Q: The target is an extracellular endo-alpha-(1->5)-L-arabinanase C-terminal domain-containing protein from Gammaproteobacteria, or possibly one domain of it.

Target sequence: MKQIKMLVIFLIFAAGAAAEGELEGVWELVSGEYVDPKGELVDYQTMKMKSLKIISDSHFSFTSMKGDEFWASGTGKYDFKQGKYTEKLHYNSFGAEPGSEFSFDSKLEGEYWYNSRWDGDKRVEYEVWQRIE

Starting design, a 70-residue minibinder: MAKMSRATIIYFLMLAGLKKVLKKLKKTPPDSPEGRRLREEARSLYRRAKIAFPEFGETEEGKEIEKYLN

Structure prediction before any mutation:
Amino acid sequence: MKQIKMLVIFLIFAAGAAAEGELEGVWELVSGEYVDPKGELVDYQTMKMKSLKIISDSHFSFTSMKGDEFWASGTGKYDFKQGKYTEKLHYNSFGAEPGSEFSFDSKLEGEYWYNSRWDGDKRVEYEVWQRIE
Amino acid sequence: MAKMSRATIIYFLMLAGLKKVLKKLKKTPPDSPEGRRLREEARSLYRRAKIAFPEFGETEEGKEIEKYLN
């Protein structure tokens, strides 16, 4: 008596395999959260965070507001490869040296763009962006 | 070293900026042109820092800067 075993292969495609240039457009922050310096989780809604990110062929620019007050801005070059989104700052409002890099685990899914930062297995930042152009 | 959120990195960069201006204030005559310019710089930096992170009002650096902004 032979048992036929059906091998079910789950194919998981990481959005991070998306080709360079797919991020071009204008993105609005929908939601997010981060771990603050005290180790507490902060929700972007609690901060009244609003942000717009403009992505060209090779450059990014963002401006973030806390309610009606300016919060932060940055511009520079970006790279989007193999599930990783990296910003290399040229100008910024927060004192980073030119050439500073911020990297995210990144997934593009339709009109939504997801970015995460990790400390080992702990997610310390999560952002959801929605394409408006 | 633990990785941090972008917001936490911005917090520490702003803190470093406050520390730098405070160090200059401490060694500059307050009635000098440089002392007056440094107070204006400190006022601007501290206001923006507190808007971004209200907890800067409770830091030692923030409390100490406030003494110069009167």
């Amino acid at each position: 008596m032979k048992q036929i075993k059906m091998l079910v292969i789950f194919l998981i495609f990481a959005a991070g395999a998306a080709a360079e240039g797919e991020l071009e457009g204008v993105w609005e922050l929908v939601s997010g959260e981060y771990v603050d310096p005290k180790g507490e989780l902060v929700d972007y809604q609690t901060m009244k965070m609003k942000s717009l990110k403009i992505i060209s062929d090779s450059h990014f620019s963002f401006t973030s507001m806390k309610g009606d007050e300016f919060w932060a801005s940055g511009t520079g070059k970006y790279d989007f490869k193999q599930g990783k989104y990296t910003e290399k700052l040229h100008y910024n409002s927060f004192g980073a040296e030119p050439g500073s890099e911020f990297s995210f685990d990144s997934k593009l899914e339709g009109e939504y763009w997801y970015n995460s930062r990790w400390d080992g297995d702990k997610r310390v930042e999560y952002e959801v962006w929605q394409r408006i152009e | 070293m633990a990785k941090m959120s972008r917001a936490t990195i911005i917090y520490f960069l702003m803190l470093a900026g406050l520390k730098k201006v405070l160090k200059k204030l401490k060694k500059t005559p307050p009635d000098s042109p440089e002392g007056r310019r440094l107070r204006e710089e400190a006022r601007s930096l501290y206001r923006r820092a507190k808007i971004a992170f209200p907890e800067f009002g409770e830091t030692e650096e923030g409390k100490e800067i406030e003494k110069y902004l009167n």

How does this binder sit?

A: Every structure and outcome described here is a computational prediction, not a measurement. The binder's first helix lies across the target's Tyr34, Trp71, Phe94 and Phe102. Binder Arg6 forms salt bridges with target Glu87 and Glu127, while binder Ser5 and Thr8 hydrogen-bond to the backbone of target Val35. The second helix reaches target Lys66, Glu69, Trp71 and Ser93.

Q: What does L13F do? Binder Leu13, in the first helix, rests against target Phe94, Gly95 and Ala96.

A: It brings a predicted gain, and this design becomes the current lead. Phe13 meets the same target loop, and new contacts appear elsewhere, including binder Met14 with target Phe94. The broad ring probably covers the loop better.

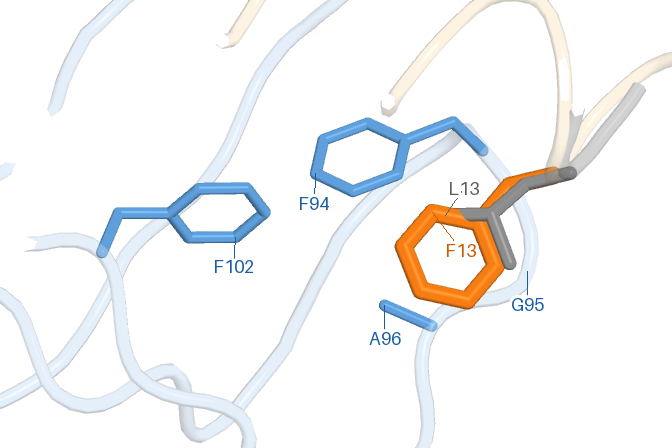
L13F beside target Phe94, Gly95, Ala96 and Phe102, with the old side chain gray, the new one orange and target residues blue. Each close-up shows one of several predicted models, with close polar atoms joined by dashes; a bond that most other predictions lack is treated as absent in the text.

Q: Binder Phe53 sits in a loop against target Pro37 and Lys38. How does F53E fare?

A: It underperforms badly in silico. The binder cannot be placed reliably, so there are no new contacts to interpret. Losing a ring against the proline may be the cause.

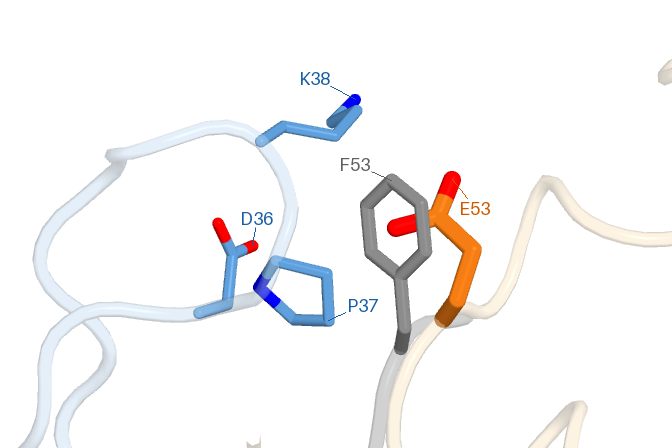
F53E with target Asp36, Pro37 and Lys38.

Q: And E55Y? In the binder's third helix, Glu55 forms a salt bridge with target Lys38 but lies near the target's acidic Asp36 and Glu40.

A: The prediction is essentially unchanged, and the swap is not kept. Tyr55 leans on target Lys38. Relief from charge repulsion may offset the lost salt bridge.

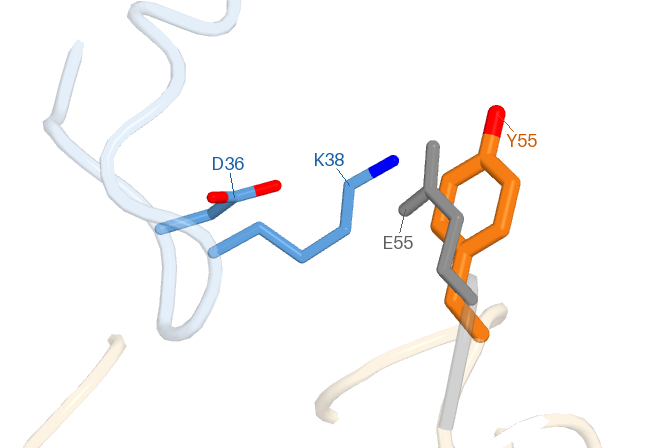
E55Y with target Asp36 and Lys38.

Q: Binder Arg48, in the second helix, touches target Phe70 and hydrogen-bonds to the backbone of target Ser93. What happens with R48F?

A: That is a predicted loss. Phe48 still meets target Phe70, but its ring cannot donate the hydrogen bond, which probably helps position this helix.

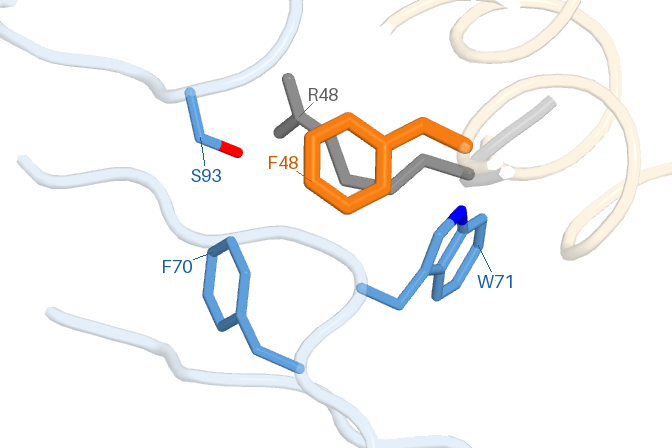
R48F with target Phe70, Trp71 and Ser93.

Q: What about F13N, replacing the binder ring that covers target Phe94, Gly95 and Ala96?

A: The predicted loss is large. Asn13 hydrogen-bonds to the backbone of target Phe94 but no longer reaches Ala96, and the contacts that arrived with L13F disappear. A polar bond seems a poor substitute for nonpolar coverage here.

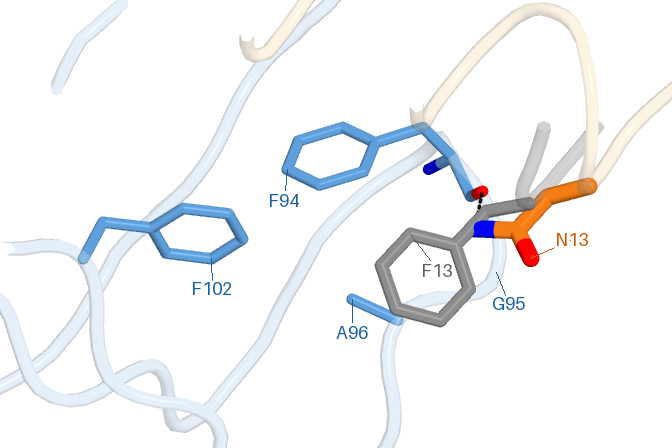
F13N with target Phe94, Gly95, Ala96 and Phe102.

Q: Ile51, in the binder's second helix, lies against target Glu69 and Trp71. What does I51V change?

A: It underperforms the current lead by a wide margin in silico. Val51 keeps target Glu69 and makes a backbone hydrogen bond to target Lys66, but loses Trp71. Isoleucine's extra carbon may supply the reach to that ring.

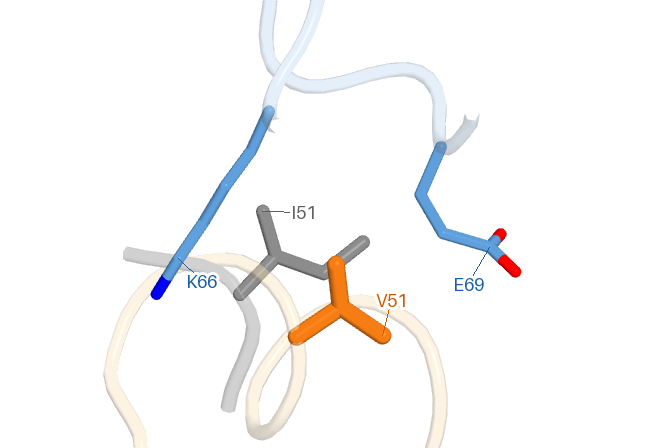
I51V with target Lys66 and Glu69, the old binder laid onto the new pose.

Q: Just before the first helix, binder Ser5 touches target Tyr34 and Glu125 and bonds to the Val35 backbone. How does S5N do?

A: It produces a large predicted loss. Yet Asn5 keeps those partners and adds a hydrogen bond to the backbone of target Val124, so the contacts do not explain the result.

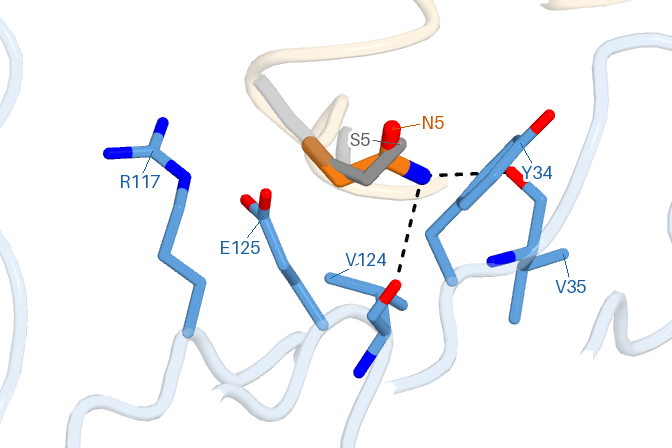
S5N with target Tyr34, Val35, Arg117, Val124 and Glu125.

Q: Binder Ala7, near the start of the first helix, sits against target Tyr34 and Trp71. What comes of A7P?

A: This design outperforms in silico and becomes the current lead, carrying A7P+L13F. Pro7 keeps both target rings and also reaches target Tyr44. Proline is often tolerated in a helix's first turn, and here it plausibly fills an aromatic niche while stiffening the backbone.

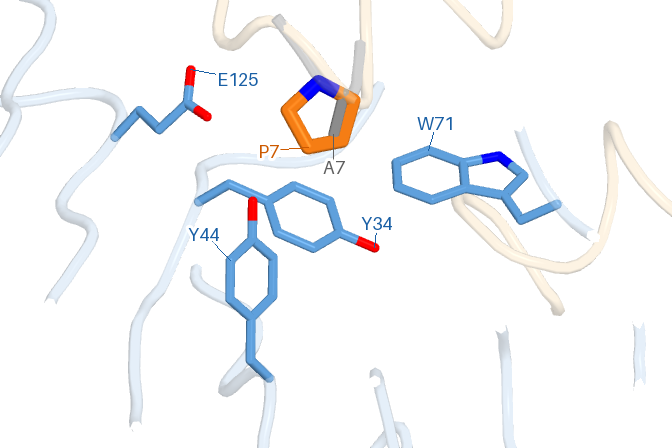
A7P with target Tyr34, Tyr44, Trp71 and Glu125.

Q: How does F13I compare, where binder Phe13 lies over target Phe94, Gly95 and Ala96?

A: A large predicted loss follows. Ile13 touches the same residues, but binder Arg48 loses its bond to target Ser93, and binder Ile51 leaves target Lys66 and Trp71. Branching next to the backbone may change how the helices settle.

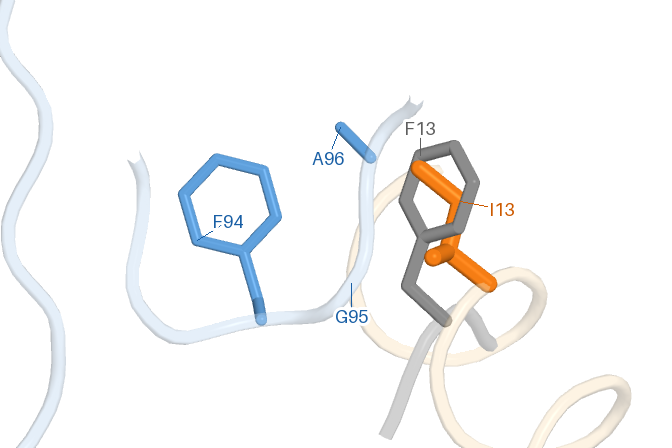
F13I with target Phe94, Gly95 and Ala96.

Q: In the current lead, binder Ile51 contacts target Lys66, Glu69 and Trp71. What about I51Q?

A: It falls far behind in silico. Gln51 only grazes target Lys66, Glu69 and Phe70, and binder Phe53 loses target Pro37 and Lys38. Together with the valine result, this suggests that the site needs both nonpolar character and enough reach.

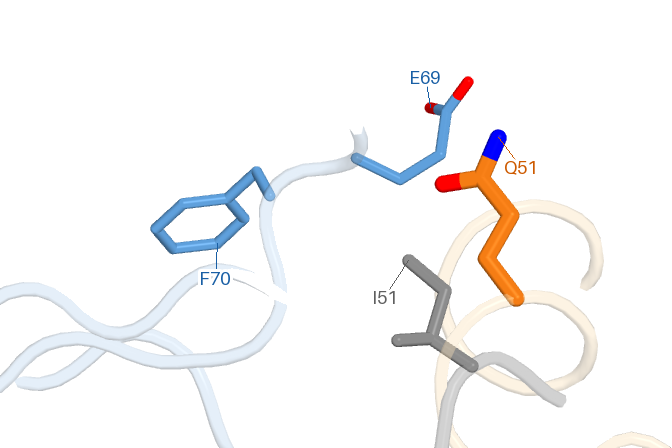
I51Q with target Glu69 and Phe70, the old binder laid onto the new pose.

Q: What does F53E do with A7P present, now that binder Phe53 touches target Asp36, Pro37 and Lys38?

A: Again the predicted loss is large. Glu53 stays against target Pro37 and Lys38 but brings a negative charge close to Asp36. Repulsion and the missing ring probably both contribute.

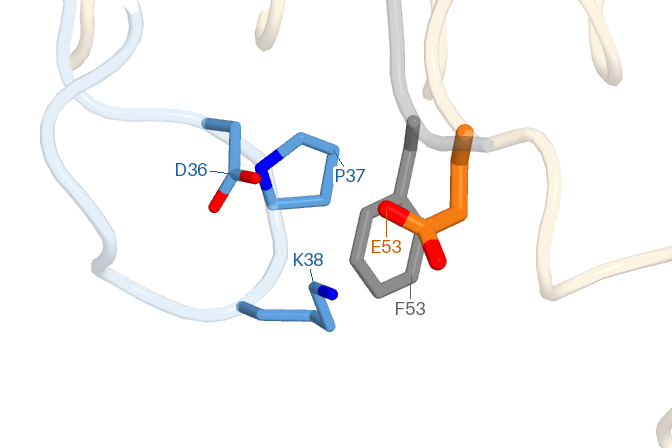
F53E beside target Asp36, Pro37 and Lys38.

Q: Tyr11, in the binder's first helix, rests on target Pro37. What follows from Y11T?

A: The design underperforms severely in silico. Thr11 merely brushes target Trp71, the binder shifts, and the bonds from binder Met4 and Ser5 to target Arg117 and Val35 are lost. A ring against the proline likely helps hold the helix in register.

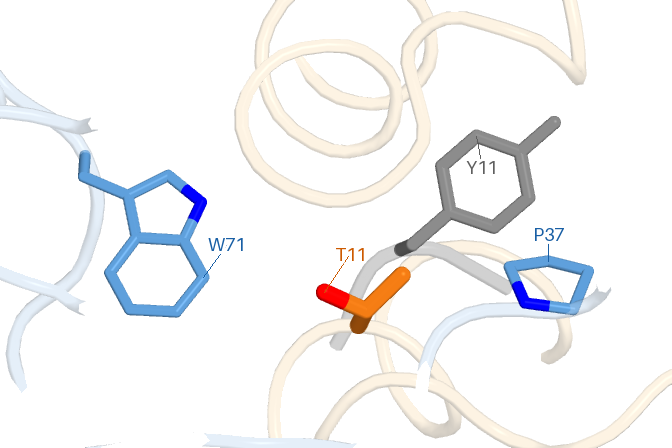
Y11T with target Pro37 and Trp71.

Q: And A52K? Binder Ala52, in the second helix, touches target Trp71, and its backbone bonds to target Tyr34.

A: It gives a large predicted loss. Lys52 bonds to the backbone of target Trp71, but the Tyr34 bond goes, and binder Pro7 and Ile10 lose that tryptophan. The long side chain may crowd a spot shared by both helices.

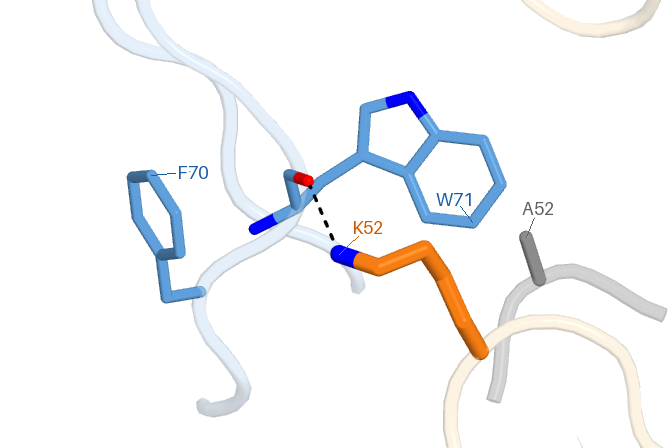
A52K with target Phe70 and Trp71, the old binder laid onto the new pose.

Q: What does F13V do to the binder's contact with target Phe94, Gly95 and Ala96?

A: In silico, it underperforms heavily. Of those target residues, Val13 retains only Gly95. Valine is probably too short to span the loop, and it branches near the backbone as isoleucine does.

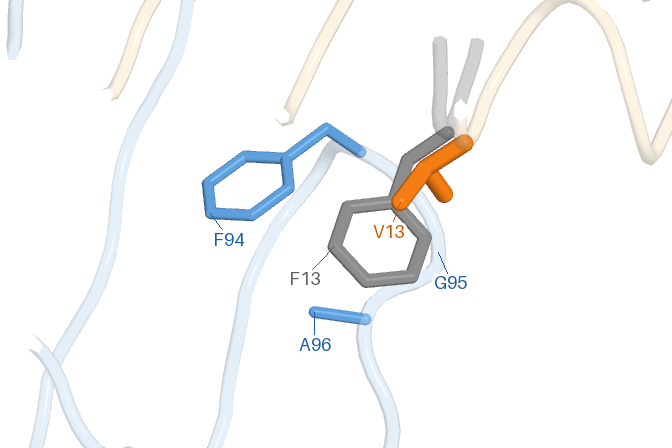
F13V with target Phe94, Gly95 and Ala96.

Q: How about S5K, at the binder serine that meets target Tyr34, Val35 and Glu125?

A: The result is a large predicted loss. Lys5 only skims target Asp119, the binder moves, and binder Arg6 loses its salt bridge to target Glu87. Since asparagine also fares poorly, serine's small size may matter.

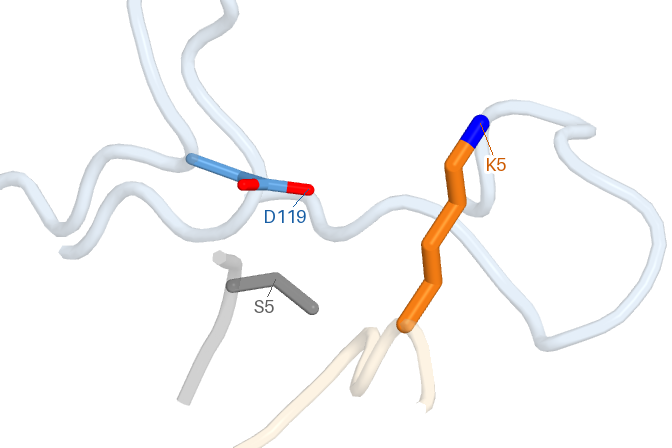
S5K with target Asp119, the old binder laid onto the new pose.

Q: Y11F removes the hydroxyl from binder Tyr11, which lies on target Pro37. What is the outcome?

A: A predicted gain makes this the current lead. Phe11 stays on target Pro37, and binder Phe12 now joins it there. The ring seems to be the useful part, and dropping the hydroxyl may allow a closer fit.

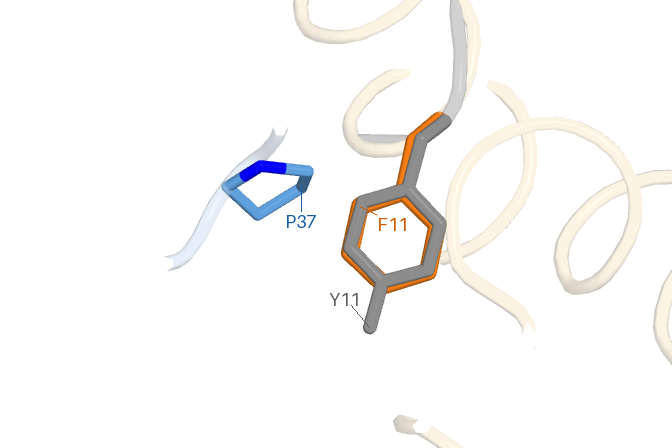
Y11F with target Pro37.

Q: F12Y adds a hydroxyl to binder Phe12, also in the first helix and against target Pro37. How does that compare?

A: It comes out about level in silico and is not kept. Tyr12 makes only faint contact with the proline, suggesting that this position contributes little.

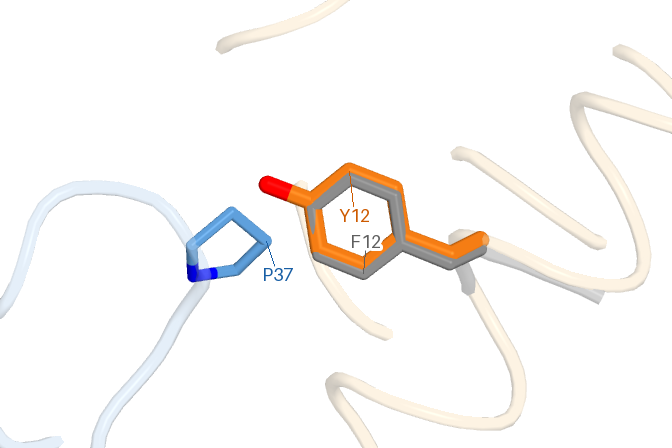
F12Y with target Pro37.

Q: Which design is best overall?

A: The one carrying A7P+Y11F+L13F, which far outperforms the starting design in silico and has a confidently predicted interface.

Its sequence: MAKMSRPTIIFFFMLAGLKKVLKKLKKTPPDSPEGRRLREEARSLYRRAKIAFPEFGETEEGKEIEKYLN

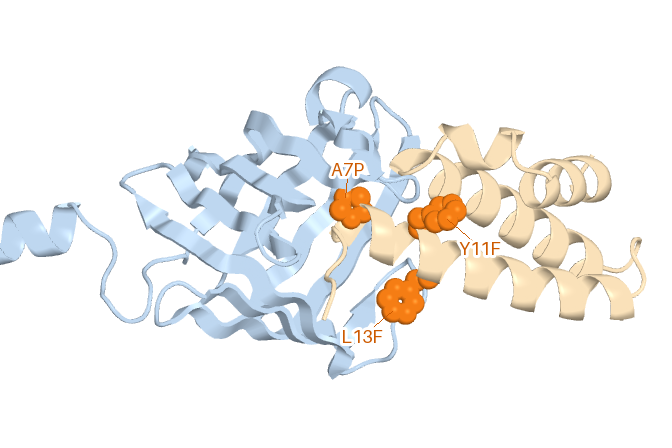
The whole final complex, with the target pale blue, the binder pale orange and the side chains of A7P+Y11F+L13F as orange spheres.

Q: What does this target want from a binder?

A: The predictions favor well-fitted nonpolar rings along the binder's first helix: Pro7 among target Tyr34, Tyr44 and Trp71, Phe11 on target Pro37, and Phe13 over the target loop from Phe94 to Ala96. Binder Arg6 and Ile10 also sit in the modelled interface, though no swap tests them.

Around that core, the predictions favor a small, hydrogen-bonding Ser5 in the binder, Arg48 reaching the backbone of target Ser93, Ile51 and a compact Ala52 against target Trp71, and an aromatic Phe53 by target Pro37. Binder positions 12 and 55 accept tyrosine with little change.

They disfavor larger residues at binder positions 5 and 52, losing the ring at 11, polar or beta-branched residues at 13, phenylalanine at 48, shorter or polar residues at 51, and negative charge at 53. Extra hydrogen bonds alone are a poor guide, since several swaps that form a new one still bring large predicted losses.